# Substitutions in a minibinder against a type I restriction-modification specificity domain

Target, a type I restriction modification DNA specificity domain from Pseudomonadota: MNKLDISGWKEFVIGKLFEIKRPDSRSIKQYEDGSVPFVSSGNFNNGIDKFVTPFSDECLDRGNCITISPVDGSCFYQPTDFLGRGGGGSSIILLYNDNLNEKNGMFISTILRKH

Starting design, a 78-residue minibinder: EEWPLGPPPPGADQEVLEFLRKLMAEYAKKHGVKFPKRKYKSQEEYARYLFEQLGRLFEGMPDEDVEDFRREFEEKLQ

Predicted structure:
């Protein structure tokens, strides 16, 4: 069975299929413990570093989102609202599409992760 | 061209889109899922329609079969 080259597909998925956004959160150490997931560049626990209390002037990043770590390409589907790690070159990448749901998001995340 | 699932337009992603289309058609037939007719002009439009319908297909399938679909697609990739 011939293998498929997906290098062009990965670029297409990230750049053309999805709306790309960047989070605006502060450094994780500025946050007190709370109930909102803080999603960072980690490659385990669905990308969640810890749960925090947002600042009163802060909007959450919208759930139903795929998060991508620029560090190692780890990506996860986030079903609920969260705070994504912002701040320069190590900020995570947020992918949105109106047709995204848990199942097709898990599929796309698997493809993006493996190749 | 027209849905249901005509061939993808020529381009860099044609083989991947073609395999995904065929796999979706196979599972849709097995599970009685029907796709609406749509027109498309570009690989981008085609892929957007496939992604939309992939979500609907998976919602119409047991989780075990969604896992089978994912494994089958992954085994084809480099």
């Amino acid at each position: 069975m011939n293998k498929l080259d997906i290098s062009g597909w990965k670029e297409f998925v990230i750049g053309k299929l999805f709306e790309i956004k960047r989070p605006d959160s502060r450094s994780i150490k500025q946050y007190e413990d709370g109930s909102v997931p803080f999603v960072s560049s980690g490659n385990f626990n669905n990308g969640i570093d810890k749960f925090v209390t947002p600042f009163s002037d802060e909007c959450l990043d919208r759930g139903n989102c795929i998060t991508i770590s620029p560090v190692d390409g780890s990506c996860f589907y986030q079903p609920t609202d969260f705070l994504g790690r912002g701040g320069g070159g190590s900020s995570i990448i947020l992918l949105y599409n109106d047709n995204l749901n848990e199942k097709n998001g898990m599929f796309i995340s698997t493809i993006l992760r493996k190749h | 061209e027209e849905w249901p699932l005509g061939p993808p337009p020529p381009g860099a992603d044609q083989e991947v889109l073609e395999f995904l289309r065929k796999l979706m058609a196979e599972y849709a037939k097995k599970h009685g899922v029907k796709f609406p007719k749509r027109k498309y002009k570009s690989q981008e439009e085609y892929a957007r329609y496939l992604f939309e319908q992939l979500g609907r297909l998976f919602e119409g399938m047991p989780d075990e079969d969604v896992e089978d679909f994912r494994r089958e697609f992954e085994e084809k990739l480099q």

The site includes the target's N-terminal loop (N2 to I6), a helical patch around W9 and F12, and a helical face bearing K103, N104, F107 and I111. The binder's first helix meets target L4 and W9. Its second runs from target F12 to F107, with binder F51 lodged among target L17, F18, L100 and I108. Its third also covers target F107, and its C-terminal end forms backbone hydrogen bonds with the N-terminal loop.

All structures here are computed, so every effect on binding is a prediction, not a measurement. The starting design serves as the first lead.

## 1. L17I

Binder L17, in the first helix, only grazes target W9. The variant with isoleucine here outperforms the starting design in silico by a wide margin and becomes the current lead.

I17 is just as marginal against W9. Elsewhere, binder D13 gains contact with target G8, binder E74 shifts from target K114 to H115, and binder K76 loses its hydrogen bond to the target N2 backbone. These small changes do not explain so large a gain.

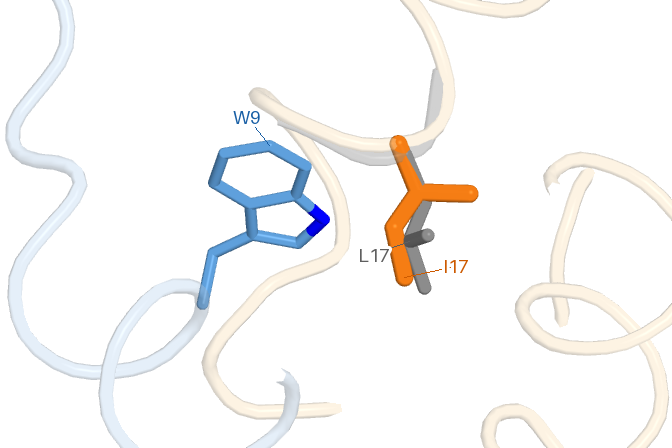
L17I beside target W9, with the old side chain in gray, the new one in orange and target residues in blue. In every panel, a dashed line is a polar contact in that particular model; a bond that most other predictions lack is treated as absent in the text.

## 2. I17F, Y40L and E52K

Binder I17 skims target W9, loop residue Y40 has no stable contact with the target, and E52 in the second helix rests against target N99. The predicted effect of replacing all three is positive, and this variant takes over as the current lead.

F17 engages both target W9 and F12, while L40 still makes no stable contact and K52 stays on N99. Binder Q43 replaces E44 and A47 against target F12, and E44 moves to target K16. A ring that reaches both aromatic residues is a plausible source of the gain, although no substitution is isolated here.

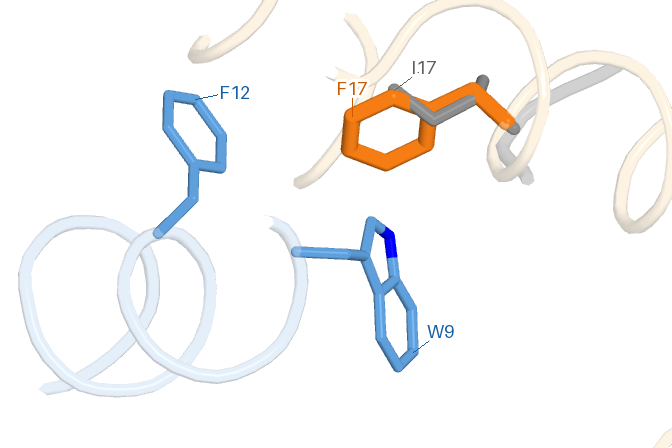
I17F with target W9 and F12.

## 3. A47G

Binder A47, in the second helix, lies at the edge of contact with target F12 and L17. With glycine in its place, the design ranks about level with the current lead, which is retained.

G47 is equally peripheral, and binder E44 returns to target F12 as Q43 leaves it. The alanine methyl group apparently adds little to the interface.

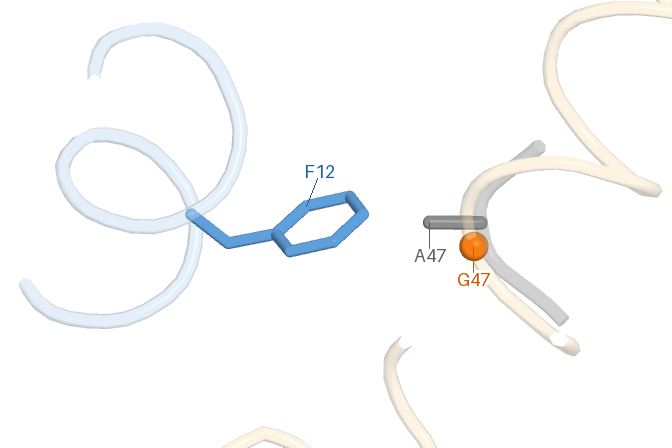
A47G near target F12.

## 4. K52L and R70L

Binder K52 contacts target N99. R70, in the third helix, lies against target F107 and T110, close to the like charge of target K114. The double leucine variant is a poorer predicted binder and is set aside.

L52 keeps the N99 contact, and L70 touches target M106 and F107. Binder L20 gains F107, but binder F58 and F69 both lose it, and F58 also loses its side-chain contact with target N104. The weakened aromatic packing may outweigh any relief of charge repulsion, though either substitution could be responsible.

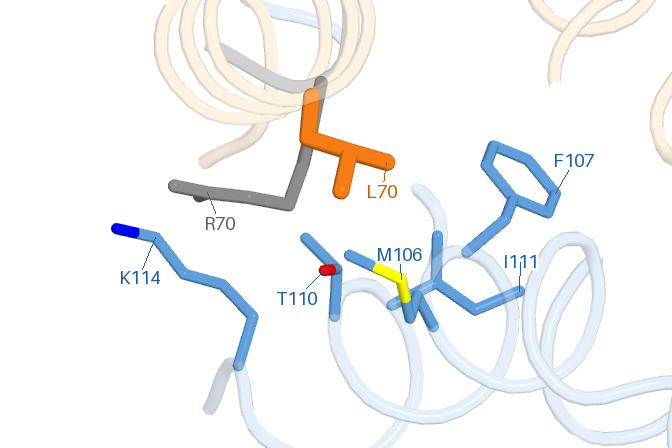
R70L with target M106, F107, T110, I111 and K114.

## 5. E59M and L77A

Binder E59, at the end of the second helix, brushes target N101 and K103, and L77 in the tail sits against target I6 and H115. This variant scores far below the current lead and is dropped.

The modeled complex is too uncertain for new contacts to be read. Alanine removes most of a hydrophobic side chain that may hold the tail in place, but its effect cannot be separated from that of M59.

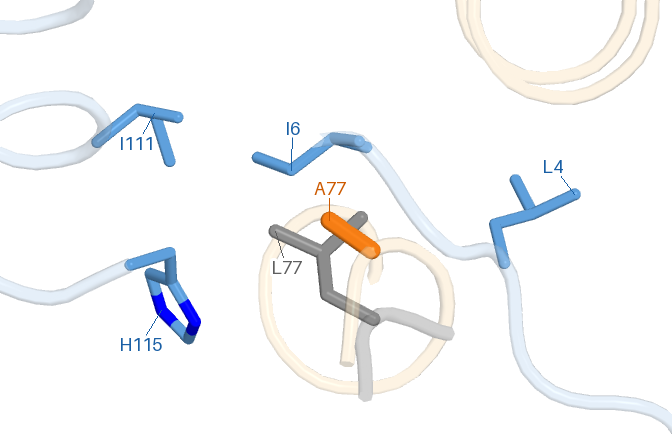
L77A laid onto the earlier design's pose, with target L4, I6, I111 and H115.

## 6. R48W and F73L

Binder R48, in the second helix, hydrogen-bonds to the target K16 backbone and touches target L17. F73, in the third helix, covers target F107 and I111. The variant underperforms severely in silico, leaving the current lead in place.

No reliable binding mode emerges. Tryptophan puts a rigid, bulky ring where a flexible charged chain lay, and leucine gives up an aromatic face beside F107. Either could disrupt the fit.

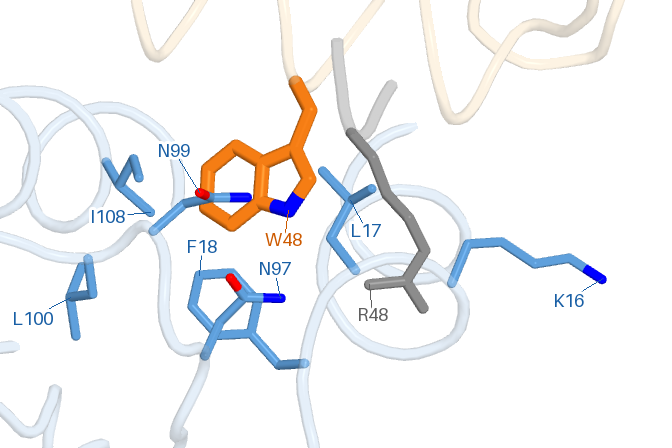
R48W with target K16, L17, F18, N97, N99, L100 and I108.

## 7. Q43R and F73M

Binder Q43, early in the second helix, contacts target F12, while F73 meets target F107 and I111. The pair ranks much lower than the current lead and is not kept.

The binder's placement is again uncertain. Methionine is hydrophobic but may be a poor stand-in for a flat ring. R43 could also contribute by adding positive charge in the vicinity of target K16.

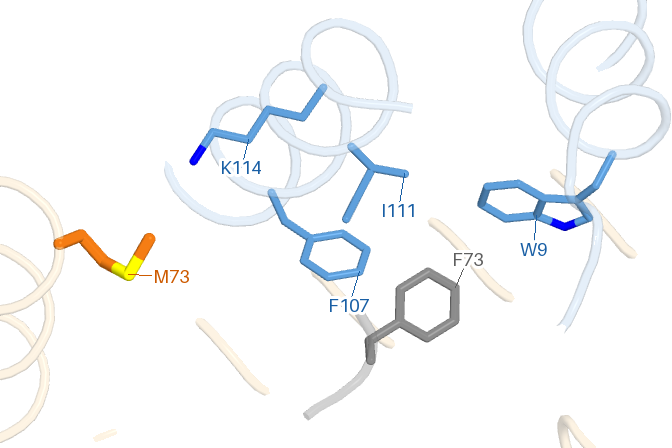
F73M laid onto the earlier design's pose, with target W9, F107, I111 and K114.

## 8. R48K, F73Y and L77S

Binder R48 contacts target K16 and L17, F73 contacts target F107 and I111, and L77 contacts target I6 and H115. The predicted effect is strongly negative, and none of the substitutions is carried forward.

The model yields no dependable contacts. Both Y73 and S77 bring a hydroxyl into largely nonpolar surroundings, a likely cost, although K48 cannot be cleared by this variant.

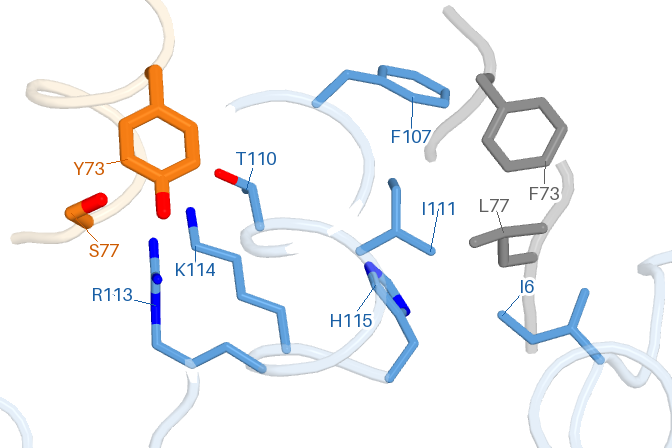
F73Y and L77S laid onto the earlier design's pose, with target residues including I6, F107, I111 and H115.

## 9. F17L and F73Y

Binder F17 spans target W9 and F12, and binder F73 spans target F107 and I111. Replacing both gives a far poorer predicted binder, so the current lead stands.

The complex cannot be modeled with confidence. Leucine probably falls short of F12, while the tyrosine hydroxyl may crowd the site or be buried without a partner.

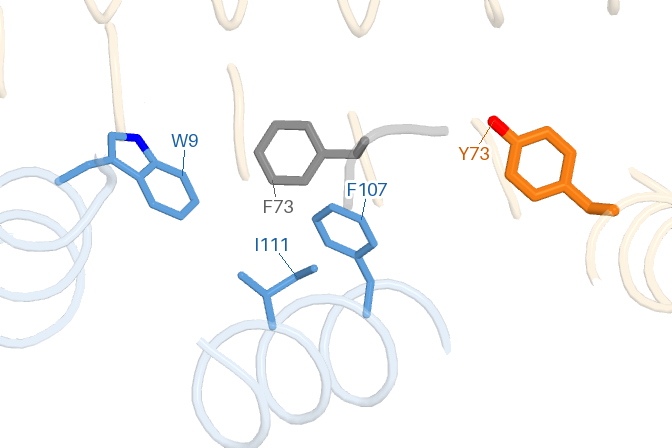
F73Y laid onto the earlier design's pose, with target W9, F107 and I111.

## 10. F19D, F58I and E75K

Binder F19, in the first helix, touches target L4. F58, in the second, lies against target K103, N104 and F107, and E75, in the third, makes a backbone hydrogen bond with target K3. The variant scores far below the current lead and is discarded.

Without a trustworthy pose, each substitution remains suspect. D19 sets a charge beside a leucine, I58 removes a broad ring, and K75 reverses a charge next to a target lysine.

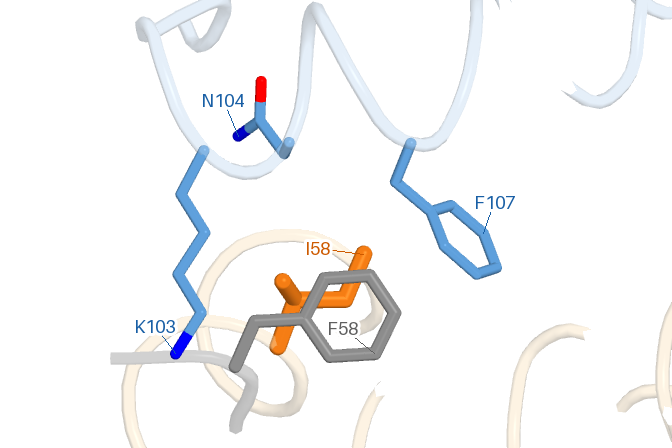
F58I with target K103, N104 and F107.

## 11. L54Q

Binder L54, in the second helix, presses against target F107. Glutamine here ranks far lower, and the current lead is unchanged.

No well-defined complex is predicted, and this time the loss belongs to a single substitution. L54 surrounds target F107 together with binder F58, F69 and F73. A polar amide in that cluster probably disturbs the interface, the binder's own core, or both.

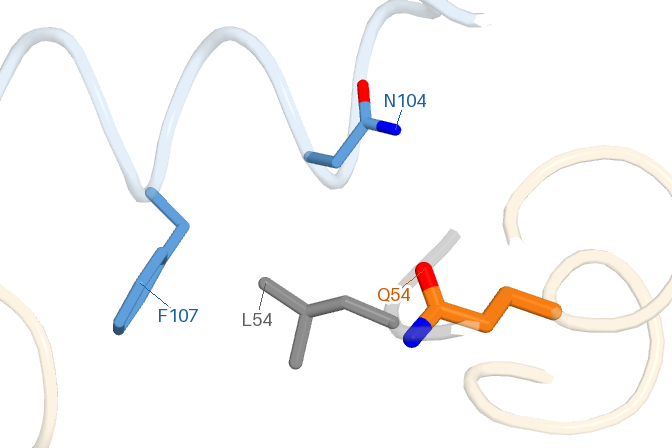
L54Q laid onto the earlier design's pose, with target N104 and F107.

## 12. V16M, L54R and F73M

Binder V16, in the first helix, fits against target I6 and W9. L54 and F73 both contact target F107, and F73 also reaches target I111. In silico the variant underperforms heavily and is not adopted.

Its position on the target is unresolved. A charge at binder position 54 likely offends the same nonpolar cluster that rejects glutamine, but M16 and M73 may add to the loss.

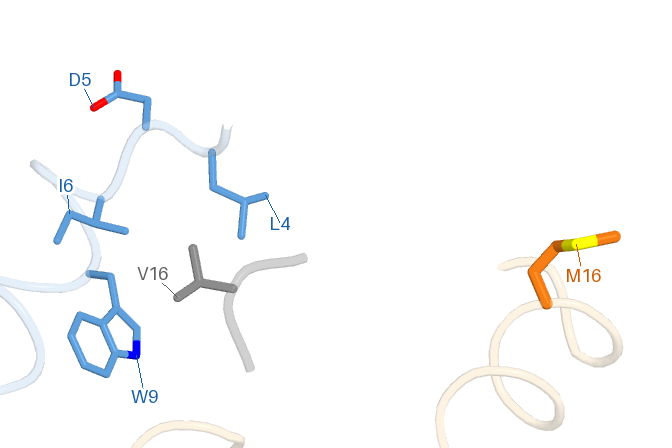
V16M laid onto the earlier design's pose, with target L4, D5, I6 and W9.

## 13. D13H, R48K and K76R

Binder D13, in the loop before the first helix, touches target W9 and hydrogen-bonds to its backbone. R48 bonds to the target K16 backbone and touches target L17. K76, at the end of the third helix, lies against target L4 and bonds to the backbones of target N2 and L4. This variant outperforms the current lead in silico and replaces it.

H13 gives up the hydrogen bond but spreads across target G8, W9 and F12. K48 keeps only the L17 contact, and R76 preserves the interactions of K76. Binder R70 is no longer close to target K114, and binder E74 leaves target H115. Broader coverage of the aromatic patch may explain the gain, though the credit belongs to the set. K48 is evidently tolerated, which points to Y73 or S77 in variant 8.

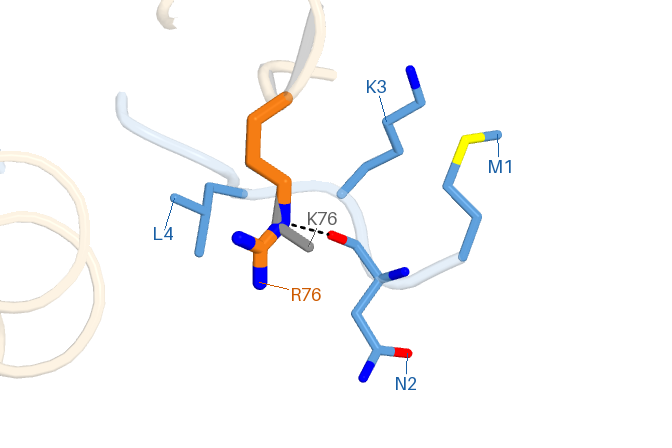
K76R with target M1, N2, K3 and L4.

## 14. Y49F and E59M

Binder Y49, in the second helix, makes no lasting contact with the target, and E59 now hydrogen-bonds to target N101. The variant ranks higher and is carried forward as the current lead.

F49 still has no stable target contact, while M59 lies against target N101 and K103. Methionine may suit the aliphatic stem of that lysine, or F49 may help within the binder's fold. Because M59 is acceptable here, L77A becomes the likelier cause of the loss in variant 5.

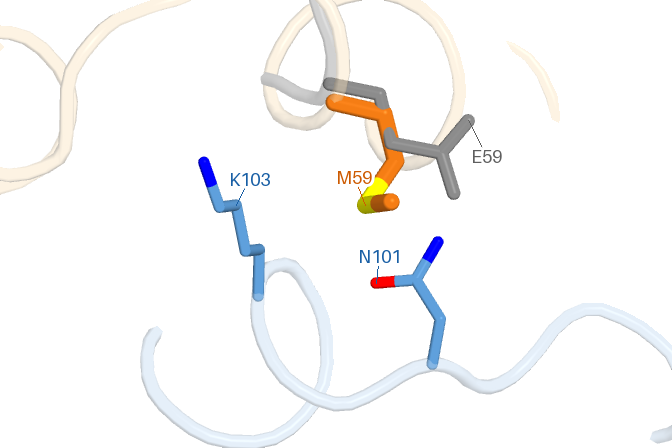
E59M with target N101 and K103.

## 15. F17H, E75D and R76K

Binder F17 contacts target W9 and F12, and E75 makes a backbone hydrogen bond with target K3. R76 touches target M1 and L4 and bonds to the backbones of target N2 and L4. The predicted effect is large and negative, so the current lead is kept.

No credible pose remains. Histidine is more polar than phenylalanine, and aspartate favors helices less than glutamate does, so either could weaken its end of the interface. Lysine at binder position 76 served in earlier leads and seems less suspect.

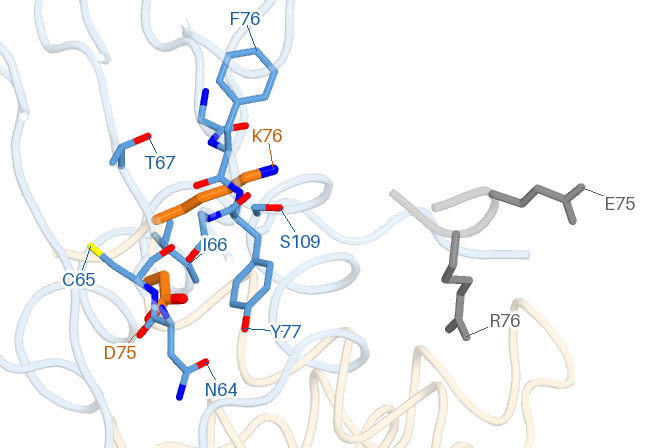
R76K and E75D laid onto the earlier design's pose, with target N64 to T67, C75 to Q78, and S109.

## 16. F17L

Binder F17 bridges target W9 and F12. Restoring the starting leucine gives a variant that scores below the current lead and is not retained.

L17 only skirts W9 and no longer reaches F12. Binder A47 picks up target F12, but binder V16 loses target I6 and binder F51 loses target N99. The isolated change supports the value of a ring here. The drop is milder than in variant 9, which suggests that F73Y contributes there, although the backgrounds differ.

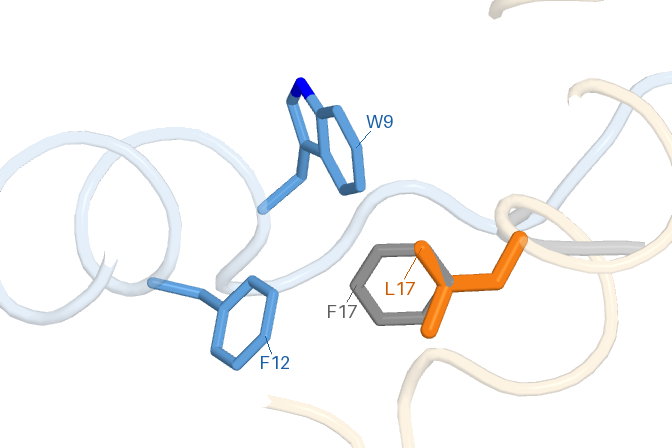
F17L with target W9 and F12.

## Final design and what the target favors

The best design overall is variant 14: EEWPLGPPPPGAHQEVFEFLRKLMAEYAKKHGVKFPKRKLKSQEEYAKFLFKQLGRLFMGMPDEDVEDFRREFEERLQ

It differs from the start by D13H, L17F, Y40L, R48K, Y49F, E52K, E59M and K76R. It is a far better predicted binder, with a confidently modeled interface.

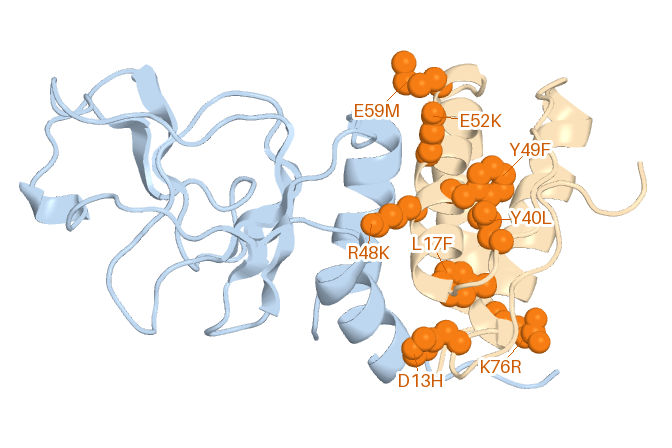
The final complex, with the target in pale blue, the binder in pale orange and side chains that differ from the start as orange spheres.

The predictions favor a nonpolar cluster around target F107 and I111, supplied by binder L54, F58, F69 and F73. The firmest evidence is for L54, where glutamine alone causes a large predicted loss. Every variant replacing F73 also falls sharply, though always with other substitutions present. Binder F51 makes extensive contacts nearby but is never varied.

At target W9 and F12, the models favor phenylalanine at binder position 17, flanked by H13 and V16. Along the target's N-terminal loop, they favor keeping hydrophobic F19 and L77 and the backbone hydrogen bonds of binder residues 75, 76 and 78. Target K103 accommodates binder M59 and a salt bridge from binder D63. Binder position 48 accepts arginine or lysine, and position 47 accepts alanine or glycine.

The changes to avoid, on these predictions, are polar or charged residues at binder position 54 and leucine in place of F17. With less certainty, they also include replacing F58 or F73 and shortening L77.